Sequence changes in a nanobody against a DUF1064 domain-containing protein

The target is a DUF1064 domain-containing protein from Alphaproteobacteria, and the binder is a nanobody of 113 residues. Every structure and every ranking below is computed by a prediction model; none has been tested at the bench.

Target sequence: MTQQRMSAAEYRAGKSKIEKPRKFRNEPIVVDGRRYASKREAAYCEELIQLEKAGRIGGLELQKRFPLLGPTGEVICVYVADAAFFDHEQGRLRVIDVKGAPETEAFKLKRKMMRVLKGIEVEVVR

Starting nanobody sequence: DVQLVESGGGLVQPGGSLRLSCAASESIAGINTMAWYRQGPGEQRELVAVITRGGKPGYADSVKGRFTISRDNAKNMVYLLMSNLRPEDTAVYYCNRLFDEPWGQGTQVTVSS

Backbone model:
């Protein structure tokens, strides 16, 4: 079977076994119908929404999915950034991950893959 | 898949001007942000300019004041007007949706005396 990309159903099915965080108490929150994994993420991303409305950033996407592909086009994994946008004041693209907990080894690998495969430096915001 | 074809590159002397064009195979009116990127010899691809659906442009610092991006939704075109060109602007130029892949063939711009 040739599979060029993981389906949404396959992705969701694979997430049913995700362990809950143990050392940092990140409590999910909903703001204006948007679900965030923590109050920290919500505060940061809601401010980005205001900055876009004010024209200071552009092309804002929250929970931006970046498929990370192998040499033959198979999906190795998916990195999901908390936010991605163009910063009009700094004149550059920005991809943001908001972290309240220490970075996992999986995240460190995905961050390196983003740099190597896509030329994108993921900014970690605490 | 929306196909984007870049054109308008060429050889130009320092201080010269060129206008690059990006023709889309489908309507771009609904596309939030279009971008120009470039990749010089032995360099990583870098952002040059963006333009939002509402027509607000943004520029990398290295080209600000010299380059102008525009979009014509009626013609499905994105343009990059390049003025006061320098040898360091030599690169293959690519048009794409912001953060999107894959890349087209691009159009070569060479600035040399």
């Amino acid at each position: 079977m040739t599979q060029q990309r993981m389906s949404a159903a396959e992705y969701r099915a694979g997430k049913s076994k995700i362990e809950k965080p143990r050392k940092f108490r990140n409590e999910p929150i909903v703001v204006d119908g948007r679900r965030y994994a923590s109050k920290r993420e919500a505060a940061y991303c809601e401010e980005l929404i205001q900055l876009e409305k004010a024209g200071r950033i552009g092309g804002l996407e929250l929970q931006k999915r970046f498929p990370l592909l192998g040499p033959t086009g198979e999906v190795i994994c998916v990195y999901v950034a908390d936010a991605a946008f163009f910063d009009h004041e700094q004149g550059r693209l920005r991809v943001i991950d908001v972290k309240g907990a220490p970075e996992t080894e999986a995240f460190k690998l995905k961050r390196k893959m983003m740099r190597v495969l896509k030329g994108i430096e993921v900014e970690v915001v605490r | 898949d929306v196909q984007l074809v870049e054109s308008g590159g060429g050889l130009v002397q320092p201080g010269g001007s060129l206008r690059l064009s990006c023709a889309a195979s489908e309507s771009i009116a609904g596309i939030n942000t279009m971008a120009w990127y470039r990749q010089g010899p032995g360099e990583q691809r870098e952002l040059v300019a963006v333009i939002t659906r509402g027509g607000k442009p943004g520029y990398a610092d290295s080209v600000k004041g010299r380059f102008t991006i525009s979009r014509d939704n009626a013609k499905n075109m994105v343009y990059l007007l390049m003025s006061n060109l320098r040898p360091e602007d030599t690169a293959v130029y690519y048009c794409n949706r912001l953060f999107d892949e894959p890349w087209g063939q691009g159009t070569q711009v060479t600035v040399s005396s």

Residues are numbered sequentially along each chain as shown, not by an antibody scheme. The starting nanobody sits on a largely hydrophobic patch of target strands. Its framework residues Tyr37 and Leu47 lie against target Leu93, and Leu47 also meets target Phe86, as does Val50 in CDR2. Lys56, also in CDR2, rests on target Gly55 and His88. In CDR3, Leu98 covers target Leu93, while Phe99 is surrounded by target Phe66, Ala84, Phe85, Leu93 and Val95. Glu101 forms a salt bridge with target Lys118 at the edge of the patch. Each variant below is built from the current lead, which at first is this starting design.

Variant 1. The replacements are tyrosine 59 to serine in CDR2 and leucine 98 to lysine in CDR3. Tyr59 makes only light contact with target Phe86 and Gly91, whereas Leu98 rests on target Leu93. The variant is far inferior by the score, and the current lead stays in place. The model finds no reliable placement for either new residue. A plausible reason is that lysine brings a charge to a spot where leucine had met a hydrophobic side chain, although the loss of Tyr59 may contribute.

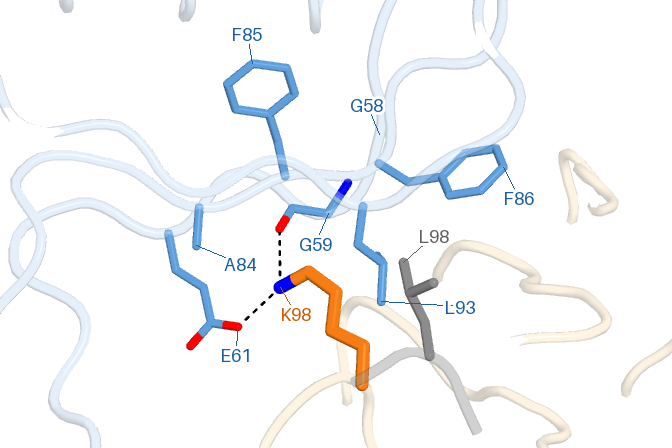
Close-up of leucine 98 to lysine, with the old side chain in gray, the new one in orange and target residues, including Phe85, Phe86 and Leu93, in blue. In every panel, a dashed line is a polar contact in that particular model; some don't hold up in repeat predictions, and the text doesn't count them.

Variant 2. Two CDR2 residues change: proline 57 to valine and tyrosine 59 to phenylalanine. Pro57 lightly touches target His88, and Tyr59 has the same slight contact with target Phe86 and Gly91 as before. This variant ranks lower than the current lead, which is kept. Its predicted pose is unreliable, so no new contacts can be read from it. The old contacts are too slight to explain the result, and the two replacements cannot be told apart.

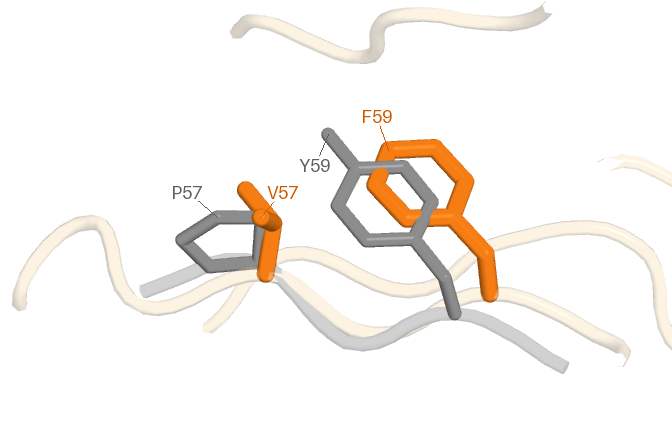
Close-up of tyrosine 59 to phenylalanine and proline 57 to valine, with no target residue close enough to be drawn.

Variant 3. Three replacements come together: valine 50 to glutamine and tyrosine 59 to tryptophan in CDR2, and phenylalanine 99 to valine in CDR3. Val50 sits against target Phe86, Tyr59 brushes target Phe86 and Gly91, and Phe99 fills the space among target Phe66, Ala84, Phe85, Leu93 and Val95. The variant is predicted to bind far worse and is set aside. None of the three new residues has a dependable position. Valine is much smaller than phenylalanine and has no ring, so lost hydrophobic contact at position 99 is one likely cause, but the other two changes may matter as well.

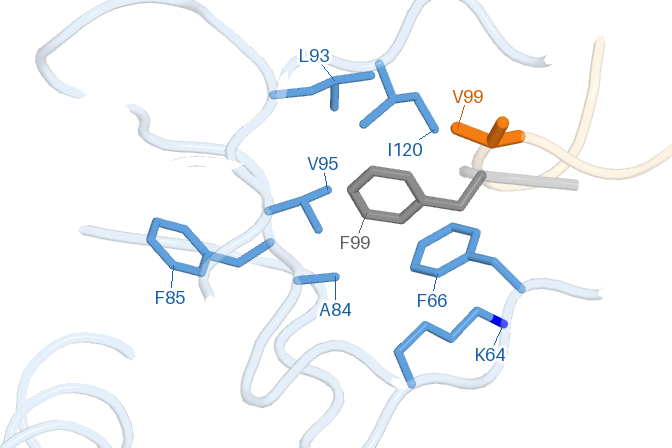
Close-up of phenylalanine 99 to valine, the variant laid onto the earlier design's pose, with target residues including Phe66, Phe85, Leu93 and Val95.

Variant 4. Both replacements are in CDR3: leucine 98 to tryptophan and glutamate 101 to aspartate. Leu98 touches only target Leu93, and Glu101 holds its salt bridge with target Lys118. The variant ranks far higher and becomes the current lead, so both replacements are carried forward. Trp98 now lies against target Lys64, Phe66, Ala84, Phe85, Leu93 and Val95. Asp101 keeps the salt bridge with target Lys118 and also meets target Leu69. Around them, Phe99 gives up target Phe66 and Ala84 but gains target Ile120 and a hydrogen bond from its backbone to target Lys118; Leu47 reaches target Arg92, and Lys56 loses its packing against target Gly55. The large aromatic surface of tryptophan probably suits this hydrophobic patch, though the separate share of aspartate is unknown.

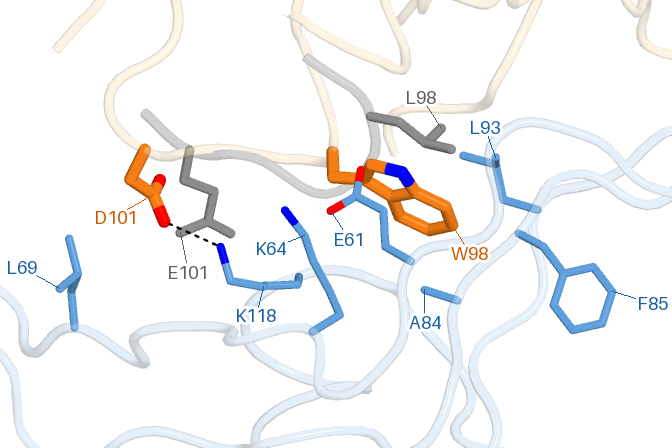
Close-up of leucine 98 to tryptophan and glutamate 101 to aspartate, the old binder laid onto the new pose, with target residues including Lys64, Phe85, Leu93 and Lys118.

Variant 5. The replacements are asparagine 32 to tyrosine in CDR1 and aspartate 101 to proline in CDR3. Asn32 rests on target Gly59; Asp101 contacts target Leu69 and pairs with target Lys118. By the score this variant is far inferior, and the current lead is unchanged. No trustworthy pose emerges for it. Proline has no charge with which to hold Lys118, which may explain part of the drop, while the bulkier tyrosine at position 32 is a second possible cause.

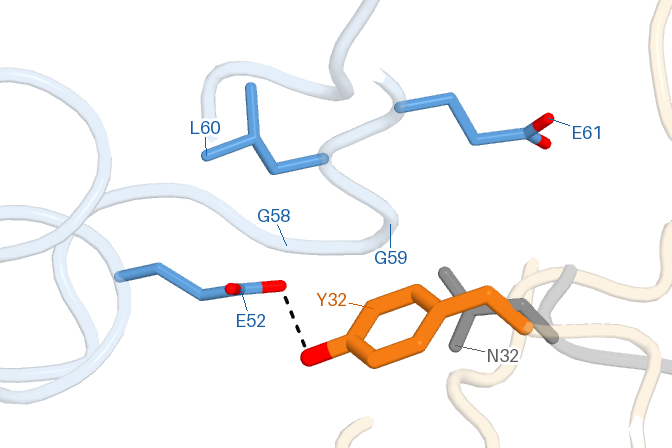
Close-up of asparagine 32 to tyrosine, with target residues including Gly58, Gly59, Leu60 and Glu61.

Variant 6. Lysine 56 becomes arginine in CDR2, and tryptophan 98 becomes leucine in CDR3. Lys56 hydrogen-bonds to the backbone of target Gly55 and lies against target His88, while Trp98 has its broad set of contacts from target Lys64 to Val95. The variant is expected to be a far weaker binder, and neither replacement is kept. Arg56 retains the hydrogen bond but not the contact with His88. Leu98 is left with target Leu93 alone; Phe99 moves back onto target Phe66, Ala84 and Phe85 but loses its backbone hydrogen bond to Lys118. Asp101 no longer touches Leu69, and Leu47 no longer touches Arg92. The smaller leucine probably cannot cover the area that tryptophan covers.

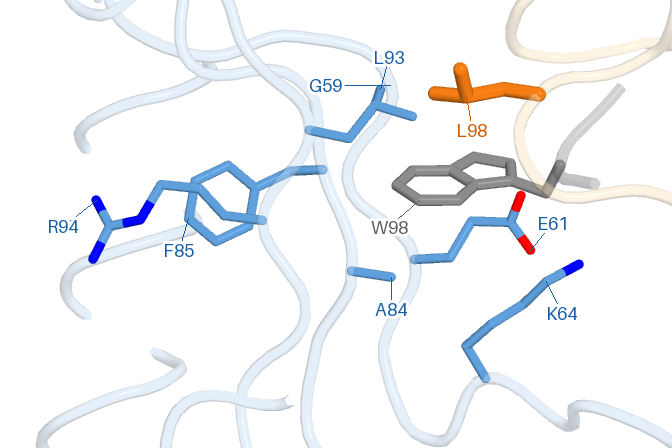
Close-up of tryptophan 98 to leucine, with target residues including Lys64, Ala84, Phe85 and Leu93.

Variant 7. Lysine 56 to arginine appears again, now with glycine 58 to leucine, also in CDR2. Lys56 has the contacts with target Gly55 and His88 just described, and Gly58 lightly touches target Phe86 and His88. The variant ranks far lower than the current lead, which stands. The model does not settle either residue in a credible position. Leucine is much larger than glycine and may be too bulky here, but the pairing leaves this unproven.

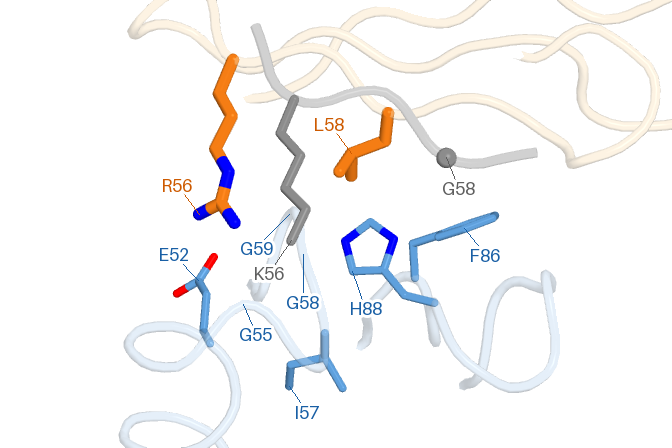
Close-up of glycine 58 to leucine and lysine 56 to arginine, with target residues including Gly55, Gly58, Phe86 and His88.

Variant 8. Two neighbors in CDR3 change, tryptophan 98 to isoleucine and phenylalanine 99 to valine. Trp98 spans the hydrophobic patch, and Phe99 meets target Leu93 and Ile120 while its backbone hydrogen-bonds to target Lys118. The outcome is a variant predicted to bind far worse, and the current lead remains. Its pose is too uncertain to give contacts. Two aromatic rings are exchanged for smaller aliphatic side chains, so a loss of buried hydrophobic surface is the likely reason, with no way to divide it between them.

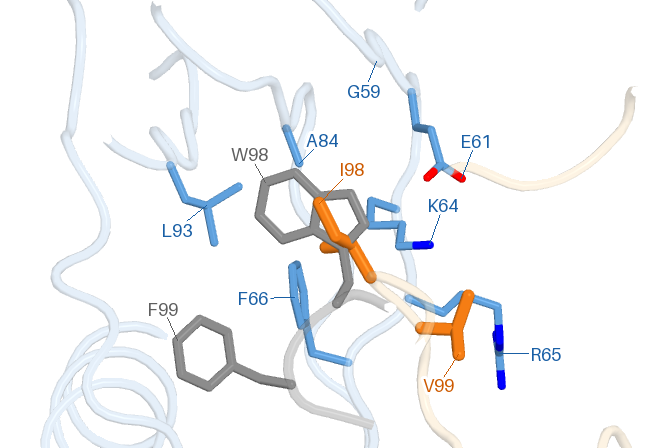
Close-up of tryptophan 98 to isoleucine and phenylalanine 99 to valine, with target residues including Lys64, Phe66, Ala84 and Leu93.

Variant 9. Aspartates 100 and 101 in CDR3 both become glutamate. Asp100 only grazes target Lys64, whereas Asp101 contacts target Leu69 and forms the salt bridge with target Lys118. This variant is far inferior by the score and is not adopted. Glu100 gains a salt bridge with target Lys64, but Glu101 keeps only Leu69 and loses Lys118, and Tyr37 comes away from target Leu93. The longer glutamate seems to fit less well beside Trp98, even though Glu101 does reach Lys118 in the starting design, where residue 98 is leucine.

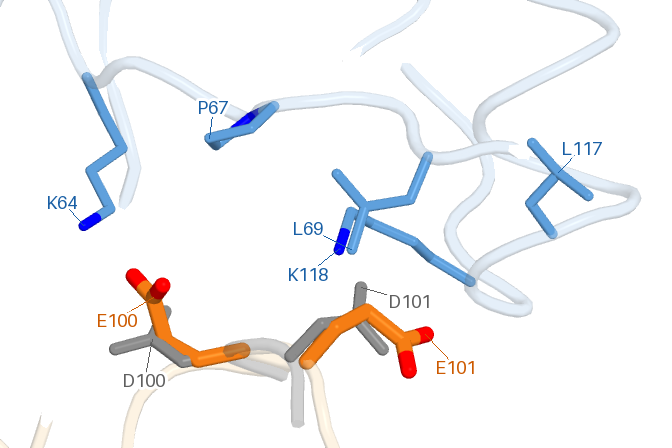
Close-up of aspartate 101 to glutamate and aspartate 100 to glutamate, with target residues including Lys64, Leu69 and Lys118.

Variant 10. Isoleucine 31 in CDR1 changes to phenylalanine, together with tryptophan 98 to leucine in CDR3. Ile31 has no lasting contact with the target; Trp98 has its full set. The variant is expected to be a far weaker binder, so the current lead is retained. Phe31 also finds no steady partner. Leu98 again keeps only target Leu93, with the same shifts at Leu47, Phe99 and Asp101 as in variant 6. Because the partner replacement differs between the two variants, the smaller side chain at position 98 is the likelier common cause.

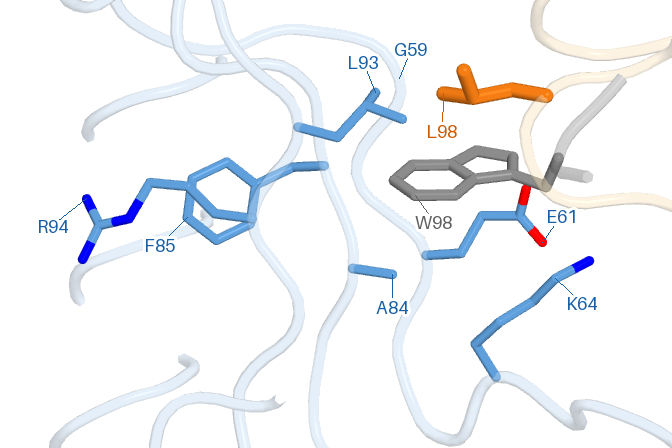
Close-up of tryptophan 98 to leucine, with target residues including Lys64, Ala84, Phe85 and Leu93.

Variant 11. Asparagine 32 to leucine in CDR1 is paired with aspartate 101 to tryptophan in CDR3. Asn32 rests on target Gly59, and Asp101 holds target Leu69 and Lys118. The variant ranks far lower, leaving the current lead as it is. Neither new side chain has a reliable pose. Tryptophan cannot replace the negative charge facing Lys118, a probable factor, and leucine also removes the polar group of Asn32.

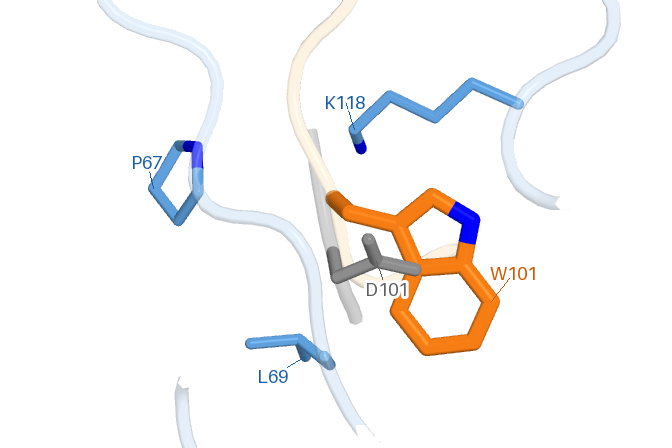
Close-up of aspartate 101 to tryptophan, the variant laid onto the earlier design's pose, with target residues Pro67, Leu69 and Lys118.

Variant 12. Threonine 33 to leucine in CDR1 joins lysine 56 to arginine and proline 57 to glycine in CDR2. Thr33 lightly touches target Gly59 and Glu61, Lys56 hydrogen-bonds to the backbone of target Gly55 and rests on His88, and Pro57 grazes His88. This variant is superior by the score and becomes the current lead, with all three replacements carried forward. Leu33 now has slight contacts with target Gly58, Gly59, Phe86 and Leu93. Arg56 keeps the hydrogen bond and lies against both Gly55 and His88, Gly57 still just meets His88, and the unchanged Asn32 gains a hydrogen bond to the backbone of target Leu60. The larger contact made by arginine may help, but the three replacements are not separated.

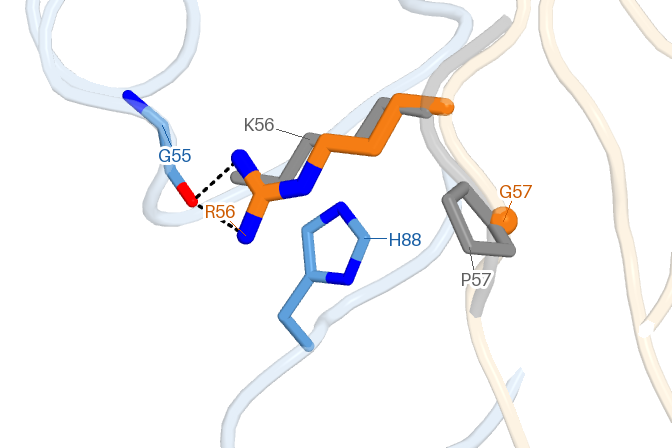
Close-up of lysine 56 to arginine and proline 57 to glycine, with target residues Gly55 and His88.

Variant 13. The replacements are threonine 52 to arginine and tyrosine 59 to phenylalanine in CDR2, and phenylalanine 99 to leucine in CDR3. Thr52 sits against target Gly58, Tyr59 brushes target Phe86 and Gly91, and Phe99 contacts target Leu93 and Ile120, with its backbone bonded to Lys118. The variant is predicted to bind far worse, and the current lead holds. No dependable contacts can be assigned to it. Losing the aromatic ring at position 99 may be costly, but the large, charged arginine at position 52 is an equally open explanation.

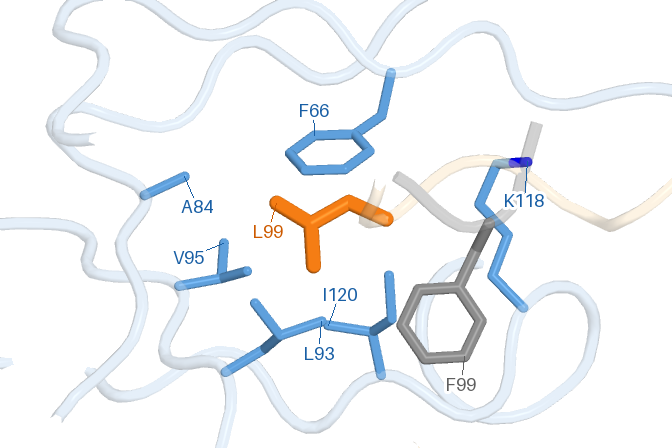
Close-up of phenylalanine 99 to leucine, the variant laid onto the earlier design's pose, with target residues including Leu93, Lys118 and Ile120.

Variant 14. Glycine 57 in CDR2 becomes alanine, and aspartate 101 in CDR3 becomes asparagine. Gly57 has slight contact with target His88, and Asp101 has both Leu69 and the salt bridge with Lys118. By the score the variant is far inferior, and it is dropped. Ala57 keeps the same slight contact, but Asn101 has no steady contact at all. Asp100 turns to a salt bridge with target Lys64, which does not make up the difference. Asparagine is close to aspartate in size but uncharged, so the lost charge is the probable reason.

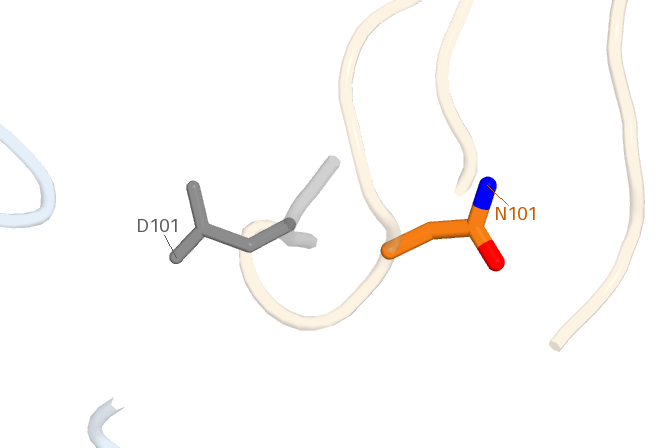
Close-up of aspartate 101 to asparagine, the old binder laid onto the new pose, with no target residue close enough to be drawn.

Variant 15. Tyrosine 59 to glutamate in CDR2 accompanies aspartate 101 to leucine in CDR3. Tyr59 lightly meets target Phe86 and Gly91; Asp101 has its usual contacts with Leu69 and Lys118. The variant is expected to be a far weaker binder and does not displace the current lead. Glu59 touches the same two residues just as lightly, while Leu101 has no lasting contact. Asp100 again pairs with target Lys64, and Tyr37 loses target Leu93. As leucine cannot form a salt bridge, the loss at Lys118 is a likely contributor, though the new charge near Phe86 may also count.

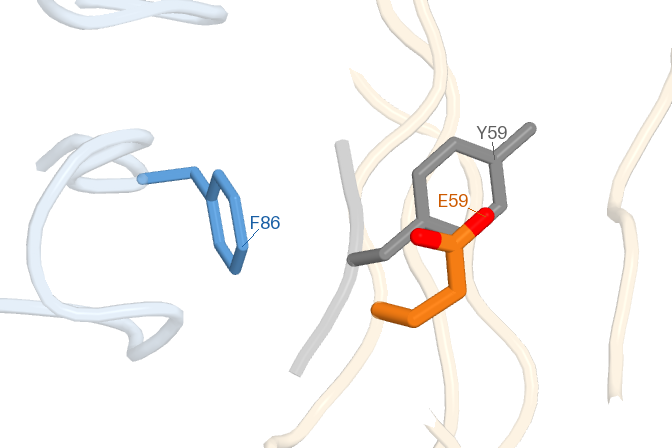
Close-up of tyrosine 59 to glutamate, with target residue Phe86.

Variant 16. Three replacements are made: asparagine 32 to valine in CDR1, glycine 58 to tyrosine in CDR2, and phenylalanine 99 to isoleucine in CDR3. Asn32 hydrogen-bonds to the backbone of target Gly59 and Leu60, Gly58 lightly touches target Phe86 and His88, and Phe99 contacts Leu93 and Ile120. The variant ranks far lower, and the current lead is unchanged. The model gives no credible pose. Valine cannot make the side-chain hydrogen bonds of asparagine, which is one likely loss among three changes that cannot be separated.

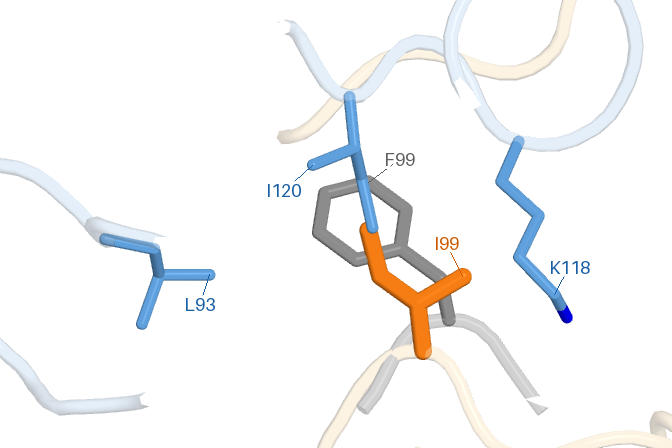
Close-up of phenylalanine 99 to isoleucine, with target residues Leu93, Lys118 and Ile120.

The best design overall is variant 12. It differs from the starting nanobody by leucine 33, arginine 56, glycine 57, tryptophan 98 and aspartate 101, and it ranks far higher than that starting point.

Final nanobody sequence: DVQLVESGGGLVQPGGSLRLSCAASESIAGINLMAWYRQGPGEQRELVAVITRGGRGGYADSVKGRFTISRDNAKNMVYLLMSNLRPEDTAVYYCNRWFDDPWGQGTQVTVSS

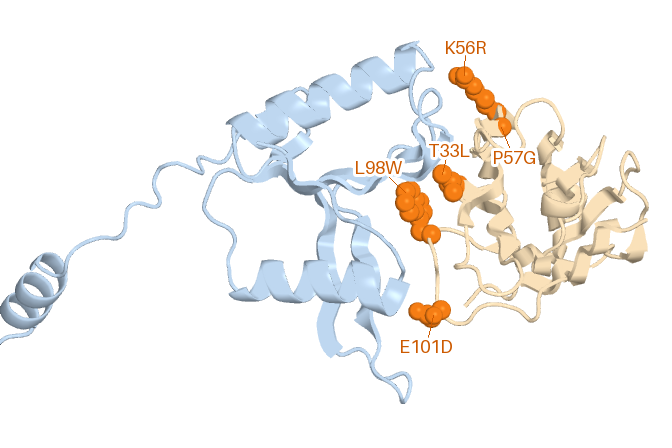
The whole final complex, target in pale blue and binder in pale orange, with the side chains that differ from the start shown as orange spheres.

For this target, the predictions favor a nanobody whose CDR3 carries a broad aromatic surface beside a negative charge. Position 98 is best served by tryptophan, which spans target Lys64, Phe66, Ala84, Phe85 and Leu93; leucine, isoleucine and lysine all appear in lower-ranked designs. Position 99 favors phenylalanine, since every variant with valine, leucine or isoleucine there ranks far lower, though always alongside other changes. Position 101 favors aspartate, which combines target Leu69 with the salt bridge to Lys118. Proline, tryptophan, asparagine and leucine lack the charge, and glutamate loses the pairing once Trp98 is present.

Around this core, the predictions favor a small polar asparagine at position 32, facing the backbone of target Gly59 and Leu60, and a long, positively charged residue at position 56, reaching target Gly55 and His88. Arginine at 56 belongs to the best design, but its own effect is not isolated. Tyr37, Leu47 and Val50 supply hydrophobic contact with target Phe86 and Leu93; the first two are never varied, and a polar glutamine at 50 appears only in a poor combination. Glycine at 58 and tyrosine at 59 are also best left alone on present evidence, although their contacts are slight and no variant tests either by itself. The main things to avoid are shrinking the aromatic residues at 98 and 99, removing the negative charge at 101, and placing a charge against the hydrophobic strands.